Side-chain swaps in a minibinder against holo-[acyl-carrier-protein] synthase

The target is holo-[acyl-carrier-protein] synthase from Alphaproteobacteria.

Target sequence: MCATVIGHGIDLVEIAELQRWVDDPRDPLIPRCFVQAELDEIGKGLDRIERLAGRFAAKEAVLKALGTGFGAGVAFTDVIIHRTHGAPPDVRLFGGAKKAAAERGIVGWKLSISHAGGMAMASALALGSDNQVGSSTT

Starting binder: NEERRREAEAAATRGLYQFRRFLFRQPPTLESLDAFLSKPIMRFVSREDLEIGLRDVDPEVAEAYRRRRAQ

This is the structural model for those sequences.
Amino acid sequence: MCATVIGHGIDLVEIAELQRWVDDPRDPLIPRCFVQAELDEIGKGLDRIERLAGRFAAKEAVLKALGTGFGAGVAFTDVIIHRTHGAPPDVRLFGGAKKAAAERGIVGWKLSISHAGGMAMASALALGSDNQVGSSTT
Amino acid sequence: NEERRREAEAAATRGLYQFRRFLFRQPPTLESLDAFLSKPIMRFVSREDLEIGLRDVDPEVAEAYRRRRAQ
């Protein structure tokens, strides 16, 4: 193996749970966890809730893999999930998440998102360098 | 300062998320609700955000919690 695994995170989100938050216009969680660019990319089609759930699970998986405690200043919006047609999901880190990753020597990520049985699941591997820093991160 | 504000907001959002996960997994009792909401991260969650979550709690349990905390 050419890369070191520095952290691993998994999260499982029940779509029905997320639907309840999305359906309540007074619920602050969704707008606090996503930047507008992410919401625009997810869109408004029939599969919107599944896409939100998958990205929510991915953000939490990344945060778990970073291994930061609650006071570390790492926001959900510091973890941006992107998906290009036909490509695996990609993650970019900002702010406190980027700082935490650098402190742990994390230079790349492998992220997977799956949907089944009313659930979204994400797995995030935080990878350390075994050659050039930053070449495996997008 | 702005850095402290960002950290407090991040903690507040994490606390709110954890609270929603706690509520979804099982209906709380007064004791389990009080124990959860006593966690250090929950002090970052505003009263307004807390009350939104409490709407999902059995009304008798939520009211008992509010009375206990008002004392």
């Amino acid at each position: 193996m050419c890369a070191t695994v520095i952290g691993h995170g998994i999260d499982l989100v029940e779509i029905a749970e997320l639907q309840r938050w999305v359906d309540d216009p007074r619920d602050p969680l969704i707008p606090r966890c996503f930047v507008q660019a992410e919401l625009d990319e997810i869109g408004k089609g029939l599969d919107r809730i599944e896409r939100l759930a998958g990205r929510f699970a991915a953000k939490e998986a990344v945060l778990k893999a970073l291994g930061t405690g609650f006071g570390a200043g790492v926001a959900f919006t510091d973890v941006i999930i992107h998906r290009t047609h036909g490509a695996p999901p990609d993650v970019r880190l900002f702010g406190g998440a980027k700082k935490a990753a650098a402190e742990r020597g994390i230079v790349g990520w492998k992220l997977s998102i799956s949907h089944a049985g009313g659930m979204a699941m994400a797995s995030a591997l935080a990878l350390g360098s075994d050659n050039q820093v930053g070449s495996s991160t997008t | 300062n702005e850095e402290r504000r960002r950290e407090a907001e991040a903690a507040a959002t994490r606390g709110l998320y954890q609270f929603r996960r706690f509520l979804f997994r099982q209906p709380p009792t007064l004791e389990s609700l009080d124990a959860f909401l006593s966690k250090p991260i929950m002090r970052f969650v505003s009263r307004e955000d807390l009350e939104i979550g409490l709407r999902d709690v059995d009304p008798e349990v939520a009211e008992a919690y509010r009375r206990r905390r008002a004392q």

Every structure and change in binding described here is a computational prediction, not a measurement.

1. The starting binder is the first incumbent, and it receives p.Arg14Val/p.Asp49Arg. Its Arg14, on helix 1, lies against target Leu63 and Phe76, while Asp49, on helix 4, forms a salt bridge with target Arg32. The variant underperforms in silico. Val14 touches target Phe70 and Phe76 but misses Leu63, and Arg49 pairs with target Asp27 while sitting near Arg32. Lost packing and charge repulsion may both contribute.

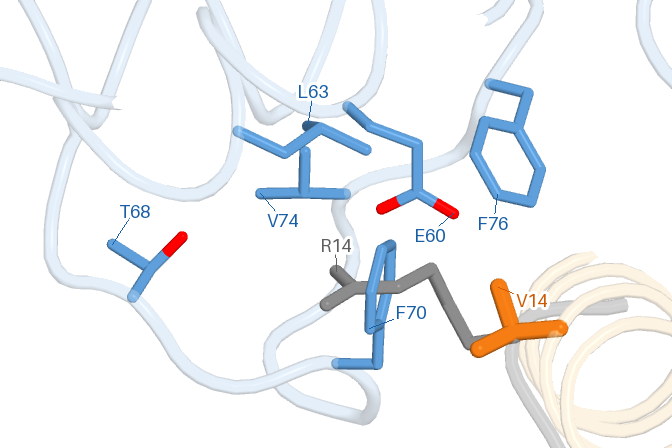
The p.Arg14Val swap, with the old side chain gray, the new one orange, and target residues including Leu63, Phe70 and Phe76 blue. Each close-up shows one of several predicted models, with close polar atoms joined by dashes; some don't hold up in repeat predictions, and the text doesn't count them.

2. In p.Ala10Met/p.Ile41Tyr, two binder residues grow: Ala10, which rests on target Ala75, and Ile41 of helix 3, which rests on target Phe70. This pair underperforms the incumbent in silico. Met10 spreads over the target loop from Gly73 to Ala75, and Tyr41 stays on Phe70, though binder Pro40 leaves it. Extra bulk at either site may alter how the binder sits.

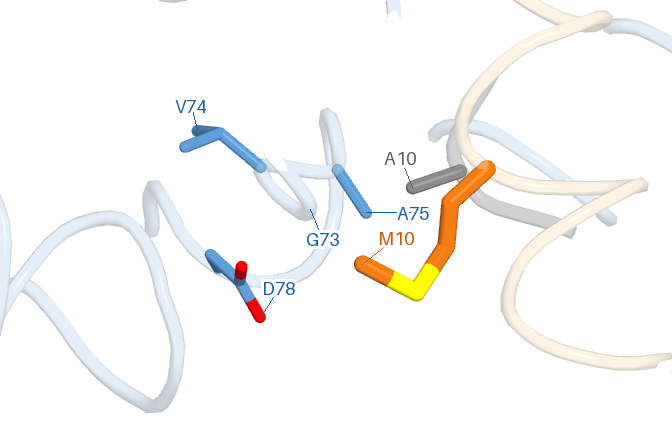
The p.Ala10Met swap beside target Gly73, Val74 and Ala75.

3. Binder Glu7 lies against target Gly73, and Ile41 against target Phe70, before p.Glu7Ala/p.Ile41Leu. The variant outperforms the starting design in silico and becomes the incumbent. Ala7 only grazes target Gly71 and Gly73, and Leu41 keeps Phe70. Elsewhere, binder Gln18 gains a hydrogen bond to target Glu60, and binder Arg21 a salt bridge to target Glu17. Removing an unpaired charge from the glycine-rich loop may help, although neither swap is isolated.

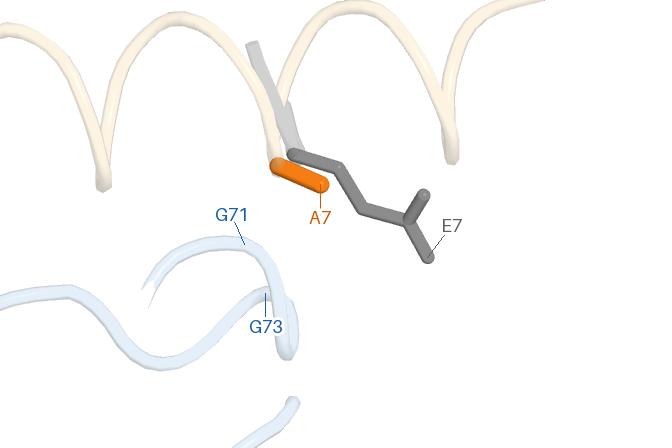
The p.Glu7Ala swap near target Gly71 and Gly73.

4. The swap p.Gln18Arg replaces the binder glutamine that hydrogen-bonds to target Glu60. In silico, it underperforms. Arg18 makes a salt bridge with the same glutamate, so the contacts alone do not explain the loss. One possibility is crowding of positive charge, with binder Arg14 and Arg21 each about a helical turn away.

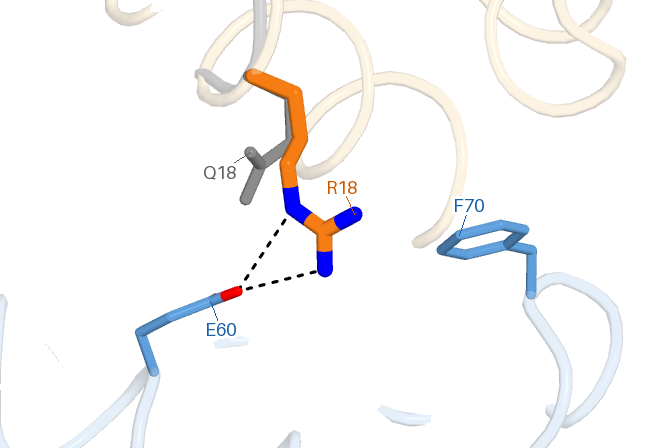
The p.Gln18Arg swap with target Glu60 and Phe70.

5. With p.Arg47Asp, the charge is reversed at a binder position on helix 4 that has no lasting contact with the target. The result underperforms in silico. Asp47 finds no partner either, leaving the cause unclear; longer-range electrostatics or the binder's own fold may be involved.

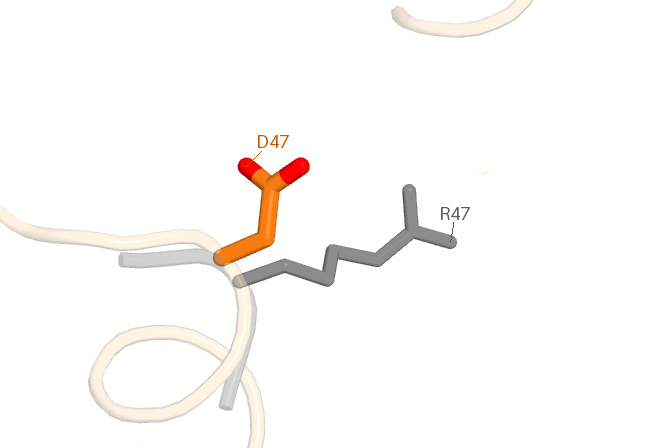
The p.Arg47Asp swap, with no target residue near enough to draw.

6. The swap p.Ala10Ser adds a hydroxyl to the binder methyl group that meets target Ala75. It underperforms in silico by a wide margin. Ser10 still touches Ala75, and no other contact changes. A plausible cost is partly stripping water from a polar group without supplying a hydrogen bond in return.

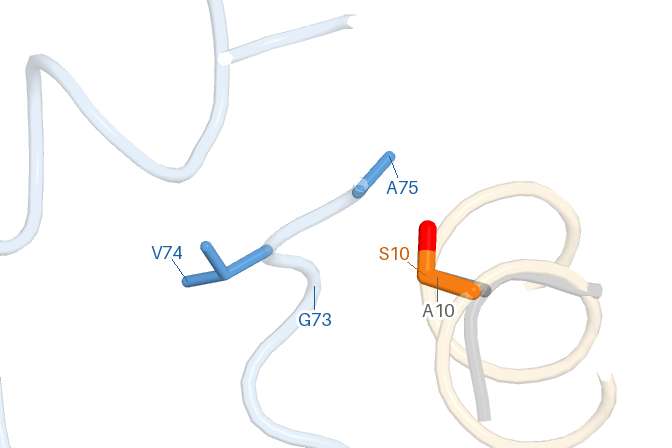
The p.Ala10Ser swap against target Gly73, Val74 and Ala75.

7. The variant p.Asp49Ser/p.Ile52Pro alters binder helix 4, where Asp49 pairs with target Arg32 and Ile52 leans on target Pro28. It heavily underperforms in silico. Neither new residue keeps a steady hold on the target, and the links from binder Gln18 and Arg21 to target Glu60 and Glu17 vanish. These losses probably matter, and proline may also distort the helix.

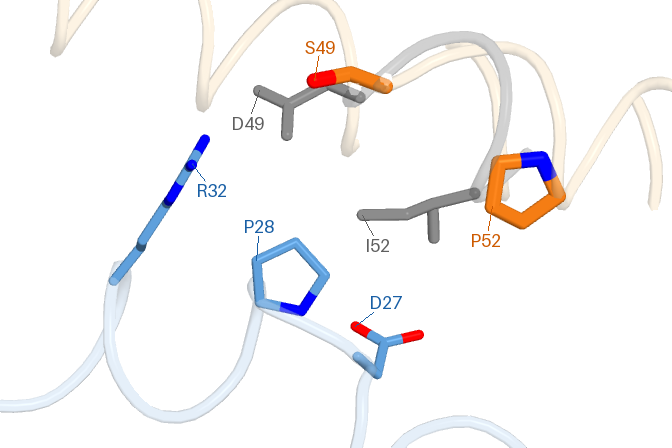
The p.Asp49Ser/p.Ile52Pro swaps near target Asp27, Pro28 and Arg32.

8. In p.Gln18Asn/p.Asp49Phe, the binder residues that engage target Glu60 and Arg32 are replaced together. In silico the variant underperforms severely. Asn18 touches target Phe70 instead of bonding to Glu60, and Phe49 lies on target Pro28 and Arg32. The shorter amide and uncharged ring apparently offer packing that cannot repay the lost polar pairings.

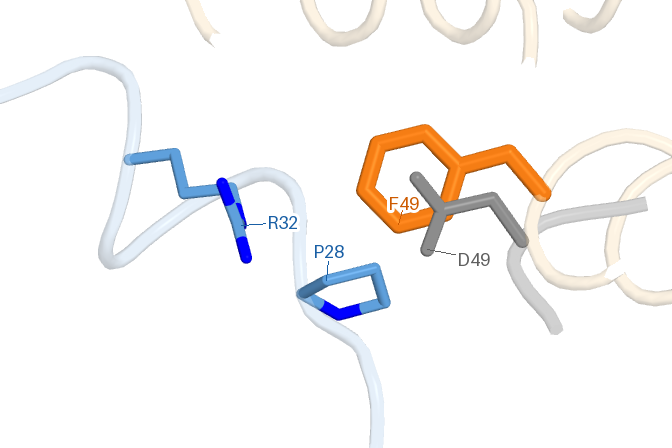
The p.Asp49Phe swap beside target Pro28 and Arg32.

9. The swaps p.Leu41Ile/p.Arg43Gln/p.Ile52Val come together. Binder Leu41 covers target Phe70 and Ile52 covers target Pro28, while Arg43 has no regular partner. The combination underperforms in silico. Ile41 now only brushes Phe70, Val52 skims target Asp27 and Pro28, and Gln43 stays unengaged. Binder Gln18 also loses its bond to target Glu60. Looser packing is a possible cause, but no single swap can be blamed.

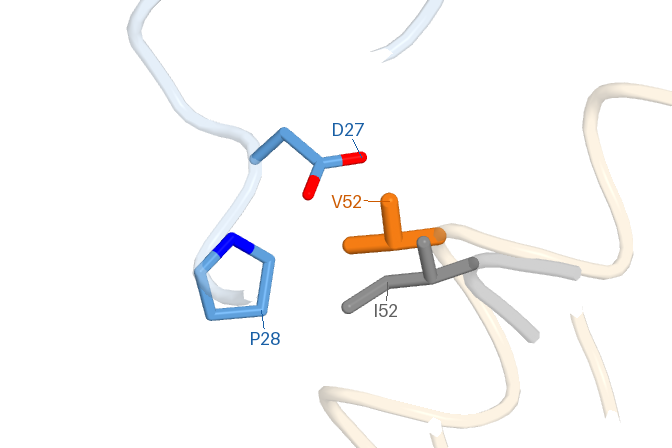
The p.Ile52Val swap near target Asp27 and Pro28.

10. The swap p.Ala10Leu puts a branched hydrocarbon where the binder's alanine meets target Ala75. This variant greatly underperforms in silico. Leu10 reaches target Val74 and Phe76, while binder Thr13, Arg14 and Tyr17 lose their respective contacts with target Arg32, Leu63 and Phe76. Leucine seems to wedge helix 1 out of place. Together with the serine and methionine variants, this suggests a site suited to a small, nonpolar residue.

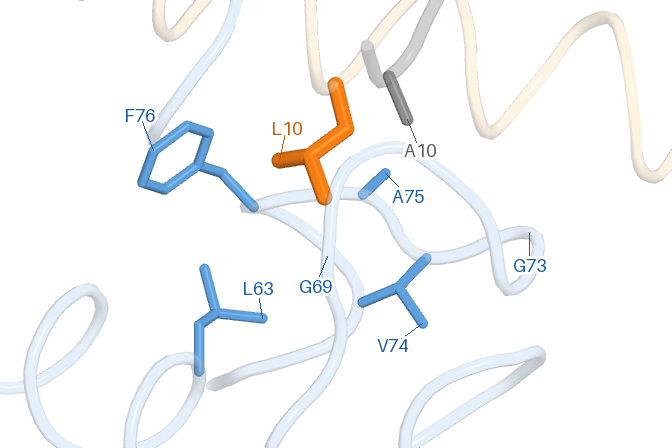
The p.Ala10Leu swap among target Leu63, Val74, Ala75 and Phe76.

11. Before p.Ala7Gly/p.Asp56Thr, binder Ala7 lightly touches target Gly71 and Gly73, and Asp56 forms a salt bridge with target Arg20. The pair underperforms in silico. Gly7 retains faint contact with Gly73, and Thr56 disengages. The missing salt bridge could account for this, as could glycine's poor ability to support a helix.

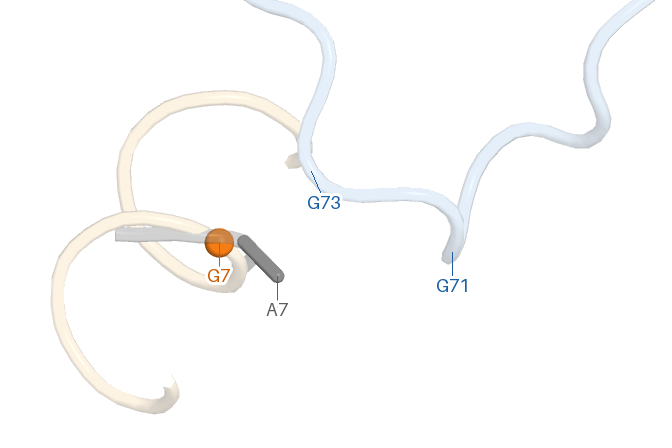
The p.Ala7Gly swap beside target Gly71 and Gly73.

12. The swap p.Leu23Val shortens a residue of binder helix 1 that makes no consistent target contact. It outperforms the incumbent in silico and is carried forward with Ala7 and Leu41. Val23 also stays off the target, but binder Arg25 gains a hydrogen bond to the backbone of target Leu12 and a salt bridge with target Glu17. The benefit appears indirect, perhaps through a shift at this end of the helix.

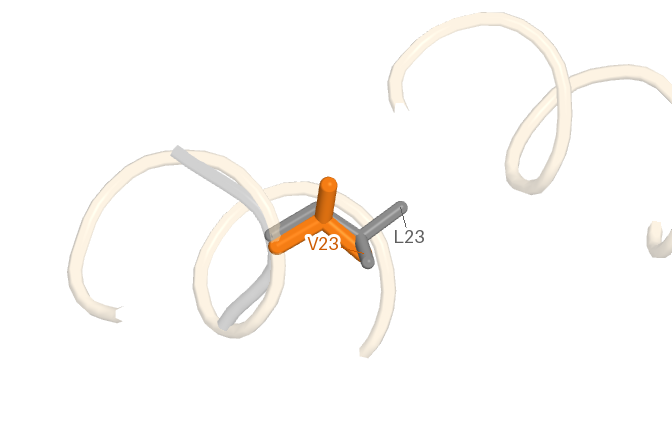
The p.Leu23Val swap, with no target residue within drawing distance.

13. In p.Arg14Trp/p.Pro27Arg/p.Ile52Val, the outgoing Arg14 touches target Leu63, Phe70 and Phe76, Pro27 sits unengaged in a binder loop, and Ile52 meets target Pro28. The variant performs on a par with the incumbent in silico and is not kept. Trp14 preserves the arginine's packing, adds target Glu60, and hydrogen-bonds to the backbone of target Val74. Arg27 has no partner, and Val52 holds Pro28. Gains may be offset by costs, such as binder Tyr17 leaving target Leu29.

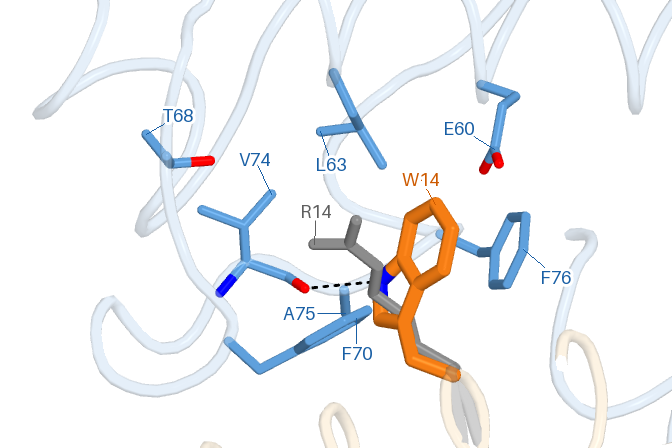
The p.Arg14Trp swap among target Glu60, Leu63, Phe70, Val74 and Phe76.

14. The variant p.Ala11Tyr/p.Arg14Ile changes binder Ala11, which just reaches target Phe70, and Arg14, which spans target Leu63, Phe70 and Phe76. It underperforms sharply in silico. Tyr11 lies on target Gly71 and Gly73 and bonds to the Gly71 backbone, but Ile14 keeps only Phe70. Like valine, isoleucine may be too short to span this hydrophobic patch, though the bulky tyrosine could share responsibility.

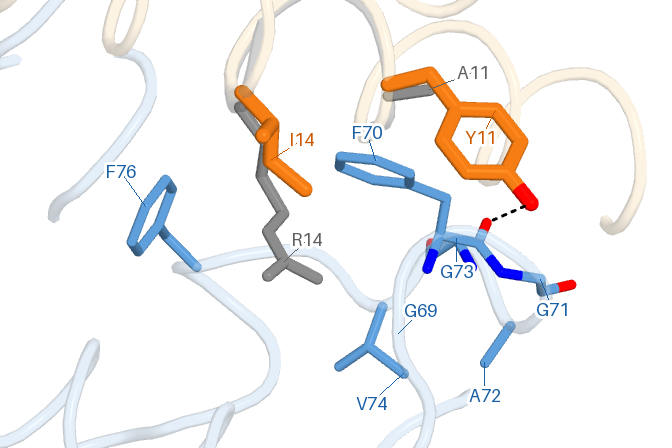
The p.Ala11Tyr/p.Arg14Ile swaps with target Phe70, Gly71, Gly73 and Phe76.

15. The swap p.Phe24Ser removes a binder ring that lies across target Glu14, Ala16 and Glu17. By a large margin, the variant underperforms in silico. Ser24 touches Glu17 and hydrogen-bonds to target Arg20, but binder Arg21 and Asp56 lose their salt bridges to those same residues. The ring probably supplies broad packing that serine cannot, since even charged surfaces expose methylene groups.

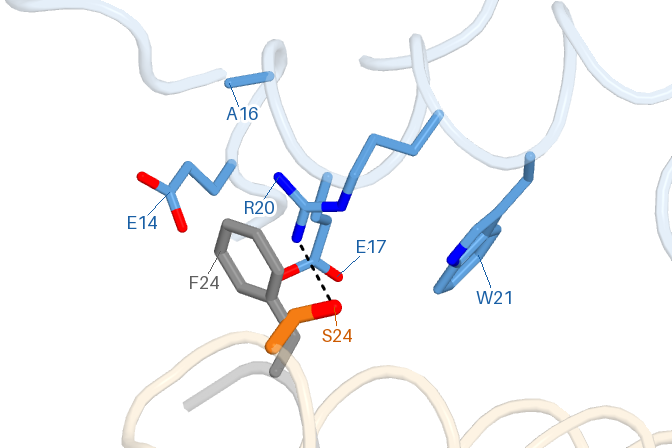
The p.Phe24Ser swap near target Glu14, Ala16, Glu17 and Arg20.

16. The swaps p.Arg14Trp/p.Gln18Arg/p.Pro27Arg replace the binder arginine on target Leu63, Phe70 and Phe76, the glutamine on target Glu60 and Phe70, and the unengaged loop proline. The variant outperforms in silico, and all three swaps enter the incumbent. Trp14 again covers the hydrophobic patch and bonds to the target Val74 backbone, binder Arg18 and Arg21 both form salt bridges with Glu60, and Arg27 remains free. Arg18, unfavorable alone, may become useful once position 14 is uncharged. However, this design also differs from variant 13 in retaining Ile52, so the credit is uncertain.

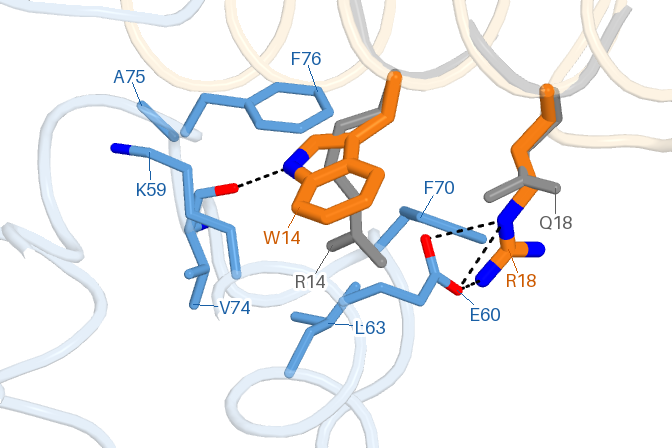
The p.Arg14Trp/p.Gln18Arg swaps among target Glu60, Leu63, Phe70, Val74 and Phe76.

17. In p.Arg20Lys/p.Arg25Asn, two binder arginines are exchanged. Binder Arg20 rests on target Trp21 and pairs with target Asp27, while Arg25 engages target Glu17 and the Leu12 backbone. In silico, the variant strongly underperforms. Lys20 preserves both partners and adds target Leu29, whereas Asn25 scarcely reaches target Glu14 and Glu17. The lost reach and charge at position 25 are the likelier cause, though they are not tested alone.

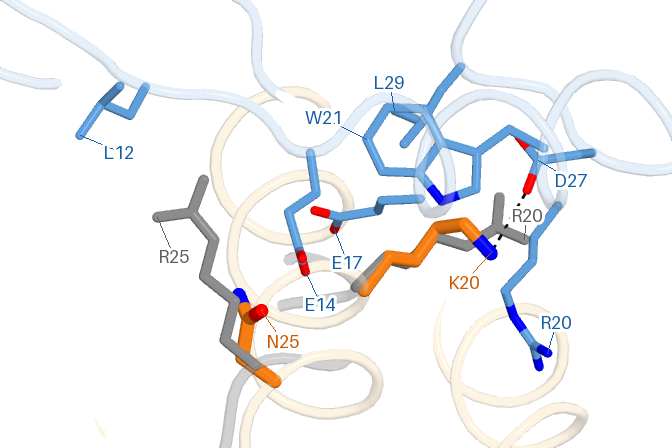
The p.Arg20Lys/p.Arg25Asn swaps with target Leu12, Glu17, Trp21 and Asp27.

18. The variant p.Asp49Asn/p.Asp56Glu modifies the binder aspartates that pair with target Arg32 and Arg20, neutralizing one and lengthening the other. It underperforms the incumbent drastically in silico. No reliable bound arrangement is predicted, so new contacts cannot be assigned. Helix 4 may depend on both the charge and the placement of its carboxylates.

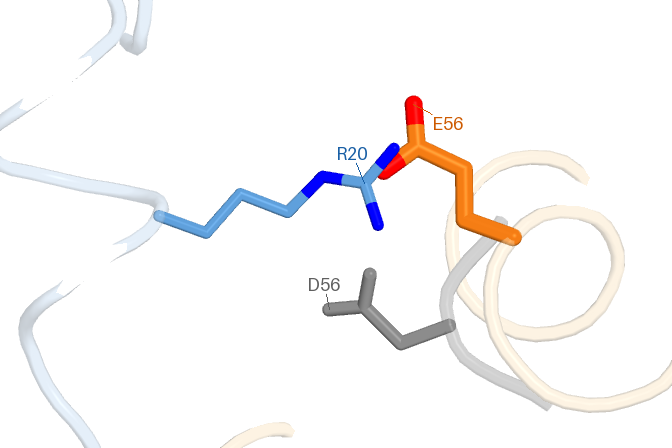
The p.Asp56Glu swap near target Arg20, with the variant overlaid on the earlier design's pose.

19. The swap p.Leu41Ile restores the starting residue where binder Leu41 meets target Phe70. In silico it roughly matches the incumbent, which stays in place. Ile41 maintains the contact, so either isomer seems adequate here. This hints that p.Glu7Ala mattered more in variant 3, although the surrounding sequence has since changed.

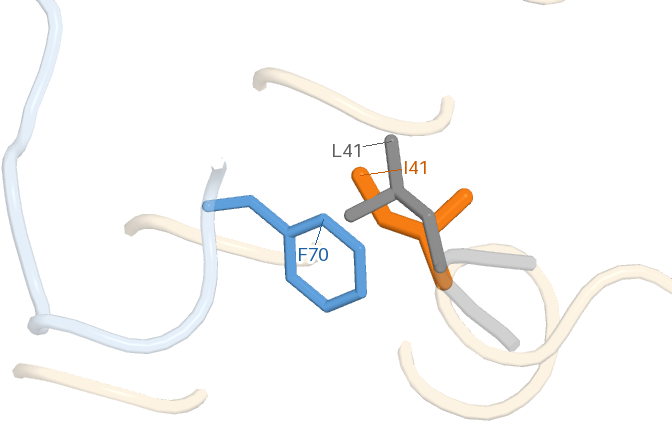
The p.Leu41Ile swap against target Phe70.

The best design overall is variant 16, which carries p.Glu7Ala/p.Arg14Trp/p.Gln18Arg/p.Leu23Val/p.Pro27Arg/p.Ile41Leu. It far outperforms the starting binder in silico, and its interface is predicted with confidence.

Final binder: NEERRRAAEAAATWGLYRFRRFVFRQRPTLESLDAFLSKPLMRFVSREDLEIGLRDVDPEVAEAYRRRRAQ

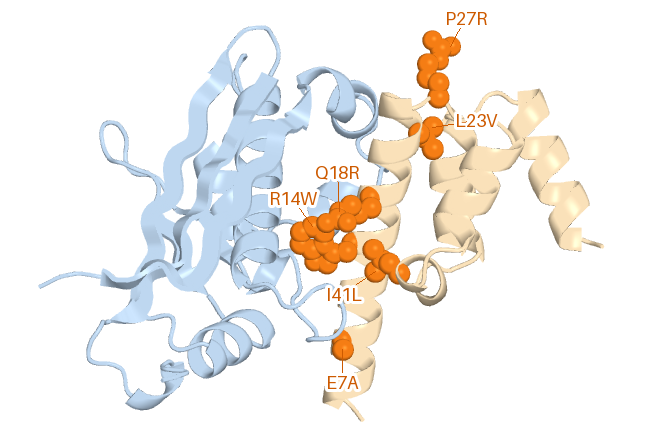
The final complex, with the target pale blue, the binder pale orange, and side chains that differ from the start as orange spheres.

The predictions favor a binder whose first helix carries most of the interface. Small, nonpolar Ala10 fits against target Ala75, and Trp14 spans target Leu63, Phe70 and Phe76. Binder Tyr17, never varied, lies among target Trp21, Leu29, Phe56 and Phe76, while Phe24 supplies a broad ring over target Glu14, Ala16 and Glu17. Long, positive side chains at binder positions 18, 21 and 25 meet target Glu60, Asp11 and Glu17, with Arg18 favored only in the combination containing Trp14. Binder Arg20 adds a salt bridge to target Asp27.

Around this core, the predictions favor binder aspartates at 49 and 56 facing target Arg32 and Arg20, and aliphatic residues at 41 and 52 on target Phe70 and Pro28. Alanine suits binder position 7, and valine at 23 appears to help indirectly. The changes to avoid, several seen only in combination, are bulk or polarity at 10, short branched residues at 14, small residues at 24 or 25, aspartate at 47, proline at 52, and disruption of the helix 4 salt bridges.